Engineer: A lone aspartate sits on a helix of this site, beside a largely hydrophobic loop. The target is an MGMT family protein from a Kofleriaceae bacterium: MAKTAIAKRDQAPPPRVEVITVAEPGAPVGRRLIASPLAVERIIRAVPEGRVVTTSALCAALARDHRADYTCPSTTATFLDIVAEAAEEDRAAGRGPVAPYWRVVRDDGALLDTLPGGVTAQARALDREGVVVLRLGATPRVTEVDHFAWSPPPAARRPARQHRR

The starting nanobody is: QVQLVESGGGLVQAGGSLRLSCAASGRTFSIYIMAWFRQAPGKEREFVAAVIRSGNTAYADSVKGRFTISRDNAKNTVFLQMNSLKPEDTAVYYCAASTEEFILTGDDDSVYWGQGTQVTVSS

How do they meet?

Analyst: Numbering each chain sequentially, that aspartate is target D127, which forms a salt bridge with binder R53. Binder CDR2, CDR3 and framework residues cover the target loop from G130 to L136. All structures and outcomes here are computed predictions, not measurements.

Engineer: What happens with binder edits Y59L and T105W?

Analyst: In CDR2, the Y59 backbone hydrogen-bonds to target E144; in CDR3, T105 rests against target L136. Predicted affinity increases, making this mutant the reference, the design that further edits build on. L59 keeps the bond, and W105 also reaches target G137. A backbone bond with target R135 passes from binder I103 to F102. The broad indole may cover the loop better, though either edit could be responsible.

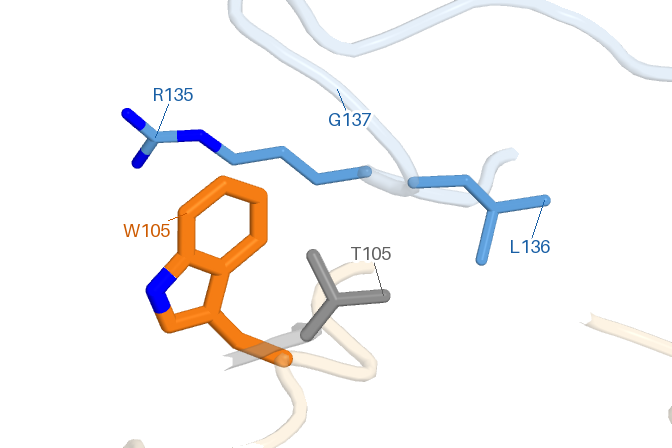
T105W near target R135, L136 and G137, with the old side chain gray, the new orange and target residues blue. These views use one predicted model apiece and draw its polar contacts as dashes; a bond that most other predictions lack is treated as absent in the text.

Engineer: And I52Y with L104I?

Analyst: I52 in CDR2 touches target V132, and L104 in CDR3 touches target L134. Predicted affinity decreases sharply. No reliable pose emerges, so crowding by tyrosine is only a guess.

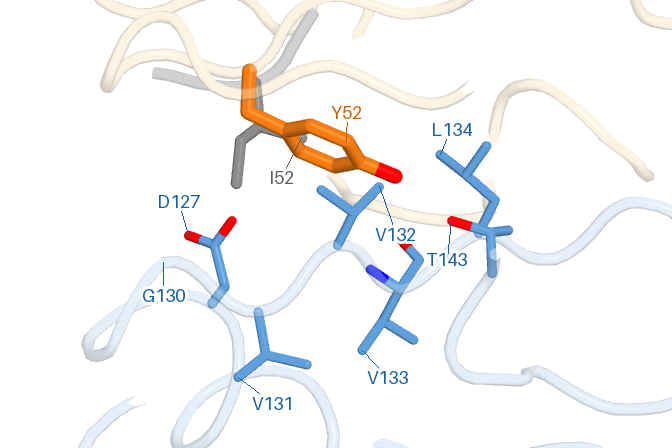
I52Y laid onto the reference pose, near target D127 and G130 to L134.

Engineer: What about T57I and F102D?

Analyst: T57 in CDR2 grazes target V132 and E144. F102 in CDR3 nestles among target T120, A123, R124, V133 and P140. There is a large decrease in predicted affinity, and the binder's placement becomes uncertain. Putting a charge in that partly nonpolar patch is probably costly.

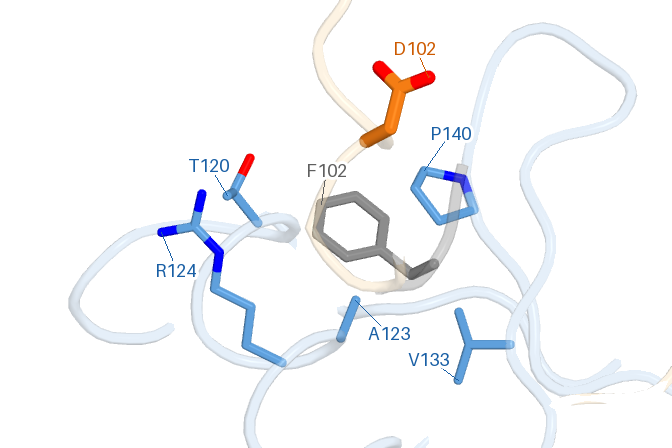
F102D laid onto the reference pose, among target T120, A123, R124, V133 and P140.

Engineer: How do S54R and F102V fare?

Analyst: S54 in CDR2 just brushes target G130, while F102 spans the target's helix and loop. Predicted affinity again decreases steeply, with no dependable pose. Valine is hydrophobic but may be too short to replace the ring; the added arginine could also hurt.

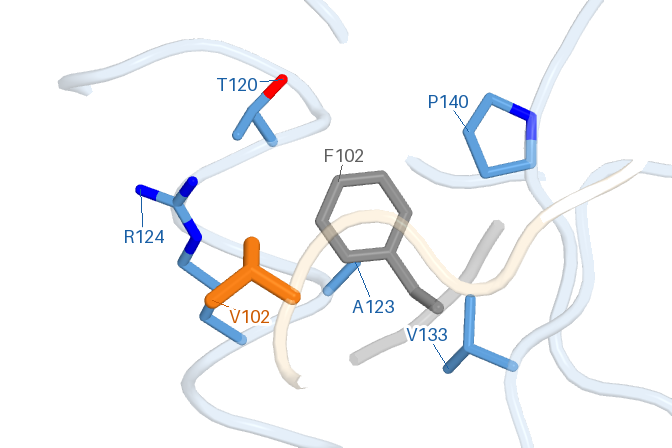
F102V laid onto the reference pose, near target A123, V133 and P140.

Engineer: Suppose F102Y comes with the reversion L59Y?

Analyst: F102 occupies that same patch, and L59 bonds through its backbone to target E144. Predicted affinity decreases, though less severely. The new contacts are uncertain. Keeping a ring may soften the loss, which could come from the added hydroxyl or the reversion.

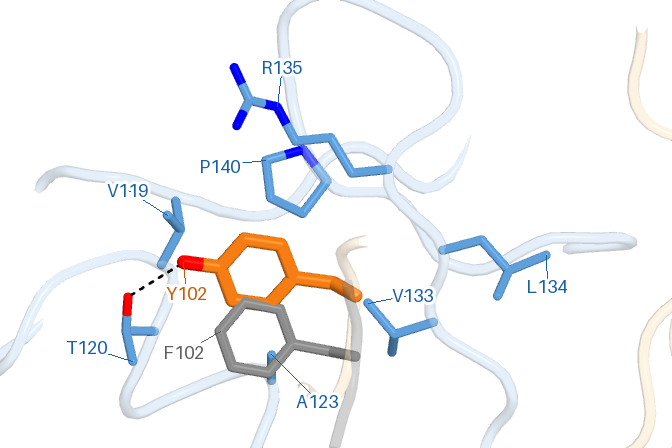
F102Y near target T120, A123, V133 and P140.

Engineer: What do F102G and I103W do?

Analyst: Besides its ring contacts, F102 has a backbone bond with target R135, which binder I103 also touches. The pair greatly decreases predicted affinity and leaves the pose unresolved. Glycine removes the side chain and may loosen CDR3, and a ring next door apparently cannot compensate.

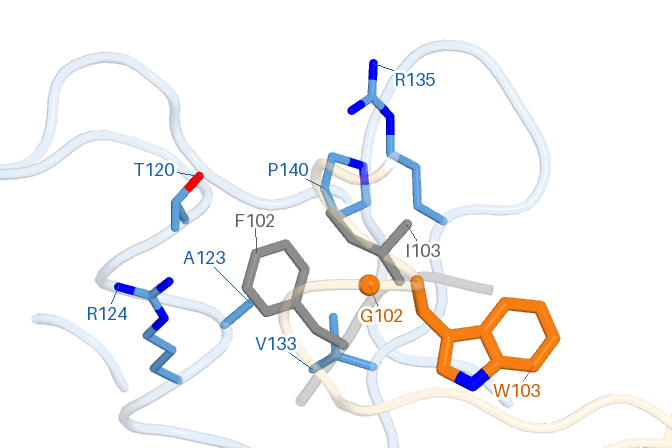
F102G and I103W laid onto the reference pose, near target A123, V133 and R135.

Engineer: And N56S with F102L?

Analyst: N56 in CDR2 hydrogen-bonds to the backbone of target G130, and F102 lies against target A123 and V133. Predicted affinity decreases heavily, without a trustworthy pose. Leucine may fit worse than a flat ring, or serine may fall short of the bond.

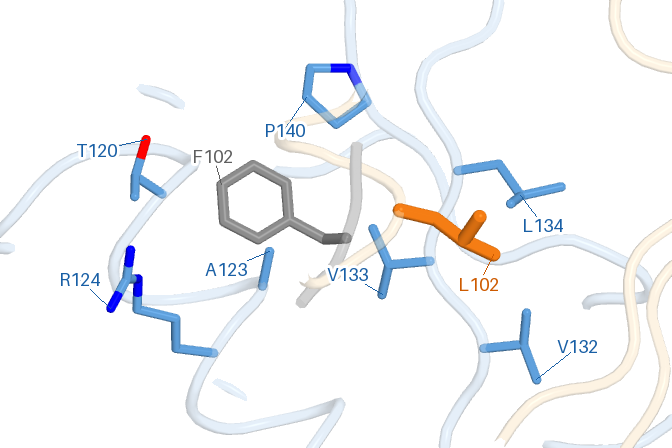
F102L near target T120, A123, R124 and V133.

Engineer: What comes of I52N and D108S?

Analyst: I52 leans on target V132, while D108 in CDR3 has no consistent target contact. Predicted affinity increases greatly, and this becomes the reference. N52 still touches target V132 and adds a hydrogen bond to the target G130 backbone. Binder A58 now meets target E144 and binder L104 meets target R135, while binder F102 loses its backbone bond. A compact amide plausibly suits the loop's exposed backbone, although removing the charge at 108 may contribute.

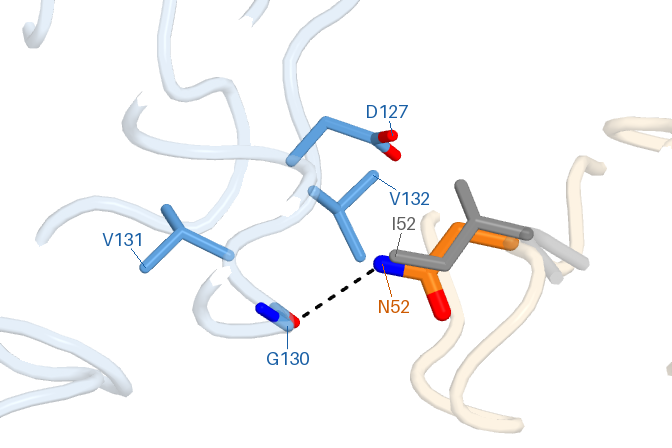
I52N near target D127, G130, V131 and V132.

Engineer: How about T57V and L104R?

Analyst: T57 skims target V132 and E144, and L104 lies against target R135. A steep decrease in predicted affinity follows. The pose is unreliable, but repulsion between the new arginine and target R135 is a reasonable suspicion.

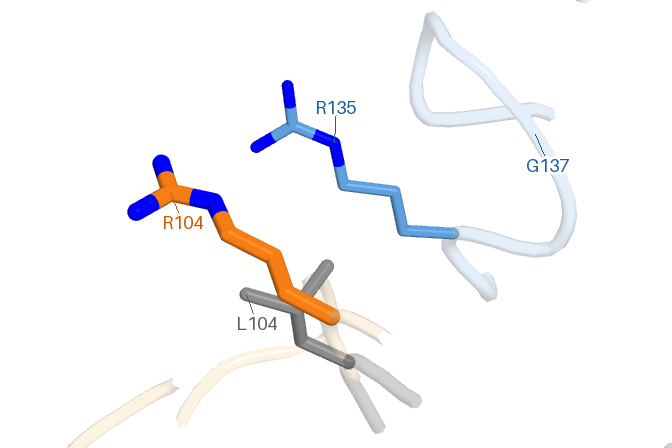
L104R near target R135 and G137.

Engineer: What about S98D with T99K?

Analyst: Neither CDR3 residue steadily touches the target. Predicted affinity increases, so both edits join the reference. The new residues make no steady contact either, but binder L104 trades packing against target R135 for a backbone bond, and binder W105 gains contact with that arginine. Direct contacts do not explain the gain; the pair may favor a useful CDR3 shape.

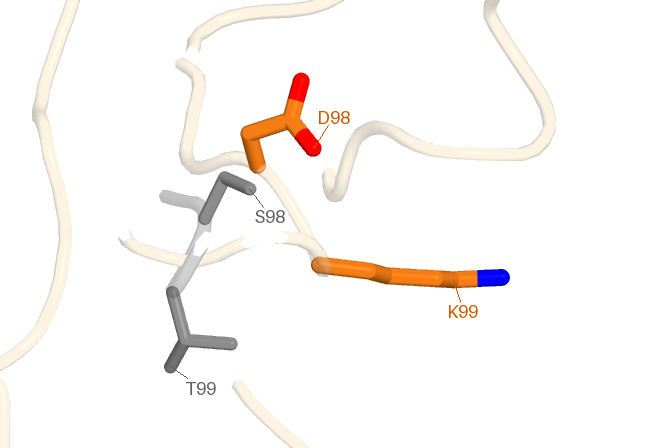
S98D and T99K, with no target residue close enough to draw.

Engineer: And R53N together with N56H?

Analyst: R53 in CDR2 pairs with target D127, while N56 bonds to target G130 and now touches target F148. This mutant's predicted affinity decreases sharply, and its placement is unclear. Asparagine cannot form a salt bridge, and histidine may disturb the hydrogen bond.

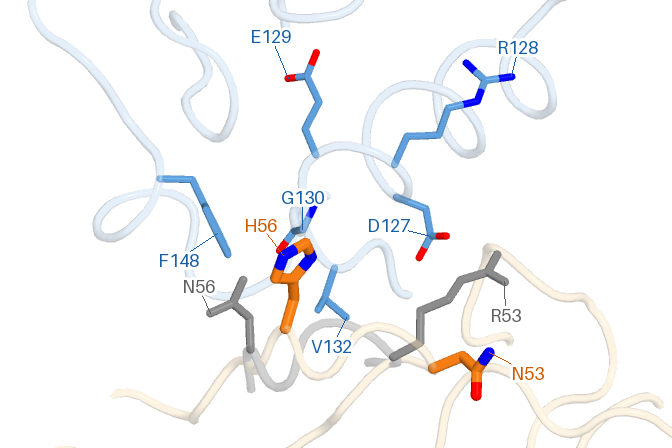
R53N and N56H near target D127, G130 and F148.

Engineer: What follows from F102Q and W105E?

Analyst: F102 now sits against target A123, R124 and D127, and W105 against target R135 and P140. Predicted affinity decreases greatly, with no settled pose. Glutamate could in principle pair with target R135, but losing two aromatic surfaces likely outweighs that.

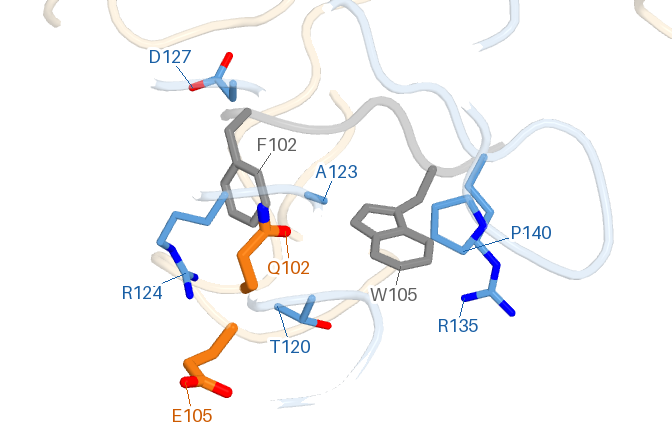
F102Q and W105E laid onto the reference pose, near target A123, R124, D127, R135 and P140.

Engineer: What about two histidines, R53H and A58H?

Analyst: R53 bridges to target D127, and A58 in CDR2 touches target E144. The decrease in predicted affinity is large. H58 contacts target L134 and hydrogen-bonds to target T143 and E144, but H53 hardly reaches target D127, and binder L59 and L104 lose their backbone bonds. The added contacts apparently cannot repay those losses.

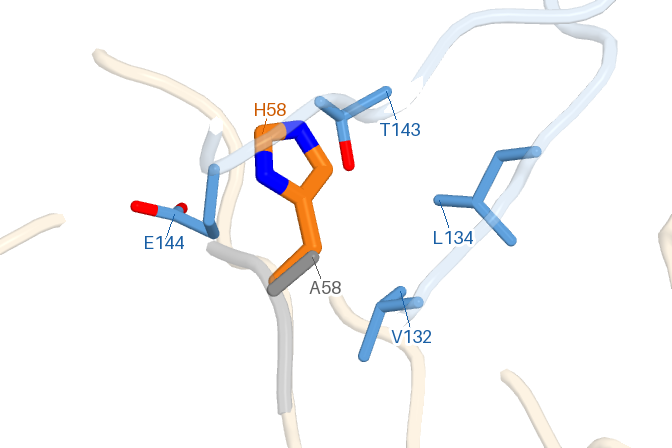
A58H near target V132, L134, T143 and E144.

Engineer: How do N52R and R53K compare with the reference?

Analyst: N52 bonds to target G130 and touches target V132, beside the bridge from binder R53 to target D127. Predicted affinity decreases strongly, and the new contacts cannot be assigned. Lysine keeps the charge, so the long arginine at 52 may be the greater problem.

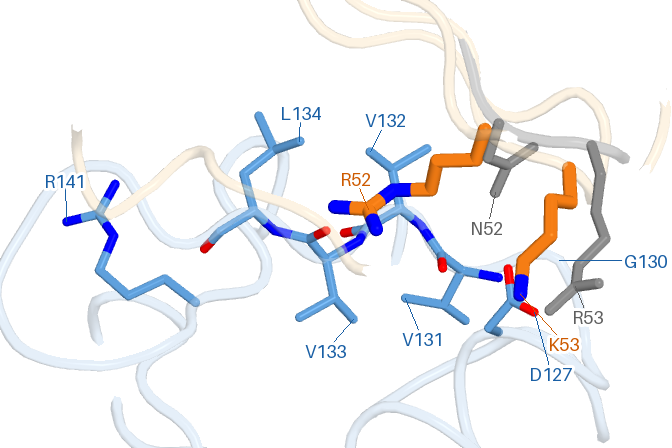
N52R and R53K laid onto the reference pose, near target D127, G130 and V132.

Engineer: And N52Y with A58F?

Analyst: N52 meets target G130 and V132, and A58 meets target E144. These edits bring a large decrease in predicted affinity and no credible pose. Two rings probably crowd a surface where CDR2 lies close to the target.

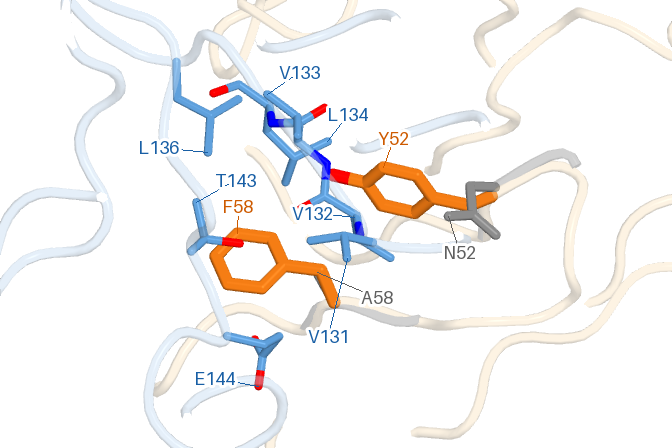
N52Y and A58F laid onto the reference pose, near target V132, L134 and E144.

Engineer: What happens with R53K and T57Y?

Analyst: R53 pairs with target D127, and T57 lightly touches target V132 and E144. Predicted affinity decreases. K53 keeps the salt bridge and Y57 the same glancing contacts, so the contacts leave this loss unexplained.

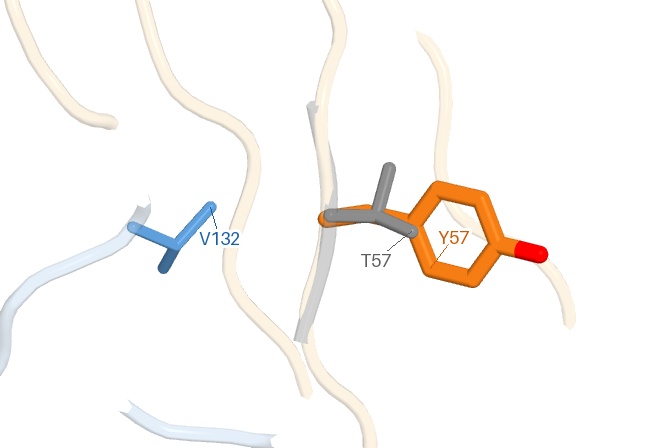
T57Y near target V132.

Engineer: Which design comes out best?

Analyst: The reference carrying I52N, Y59L, S98D, T99K, T105W and D108S has a confidently modelled interface and much higher predicted affinity than the start. Its sequence is: QVQLVESGGGLVQAGGSLRLSCAASGRTFSIYIMAWFRQAPGKEREFVAAVNRSGNTALADSVKGRFTISRDNAKNTVFLQMNSLKPEDTAVYYCAADKEEFILWGDSDSVYWGQGTQVTVSS

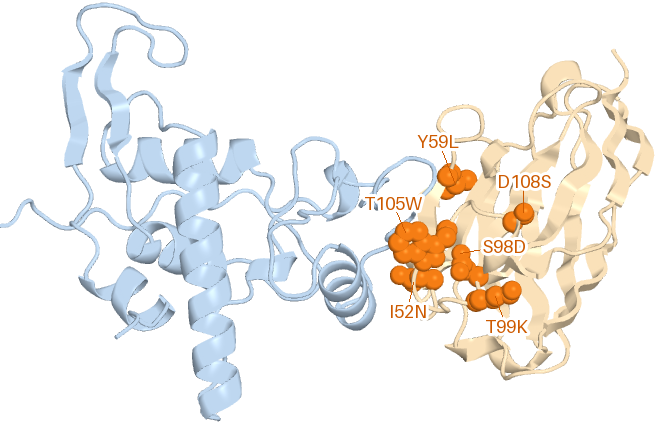
The whole final complex, with the target pale blue, the binder pale orange and side chains that differ from the start as orange spheres.

Engineer: So what does this target want from a binder?

Analyst: Every mutant pairs two edits, so individual preferences are inferences. In CDR2, the predictions favor asparagines at 52 and 56 bonding to the target G130 backbone, arginine at 53 for target D127, and a small residue at 58. In CDR3, they favor phenylalanine at 102 against the target helix, hydrophobic I103 and L104, and tryptophan at 105 over target R135 and P140, with the backbones of binder L104 and G106 bonding to that arginine's backbone. Binder F47 and A50 cover target L134, and binder K64 pairs with target E144, though no edit tests them.

The predictions disfavor bulky side chains at binder 52 and 58, a positive charge at 104, and replacing R53 or F102, even with similar residues.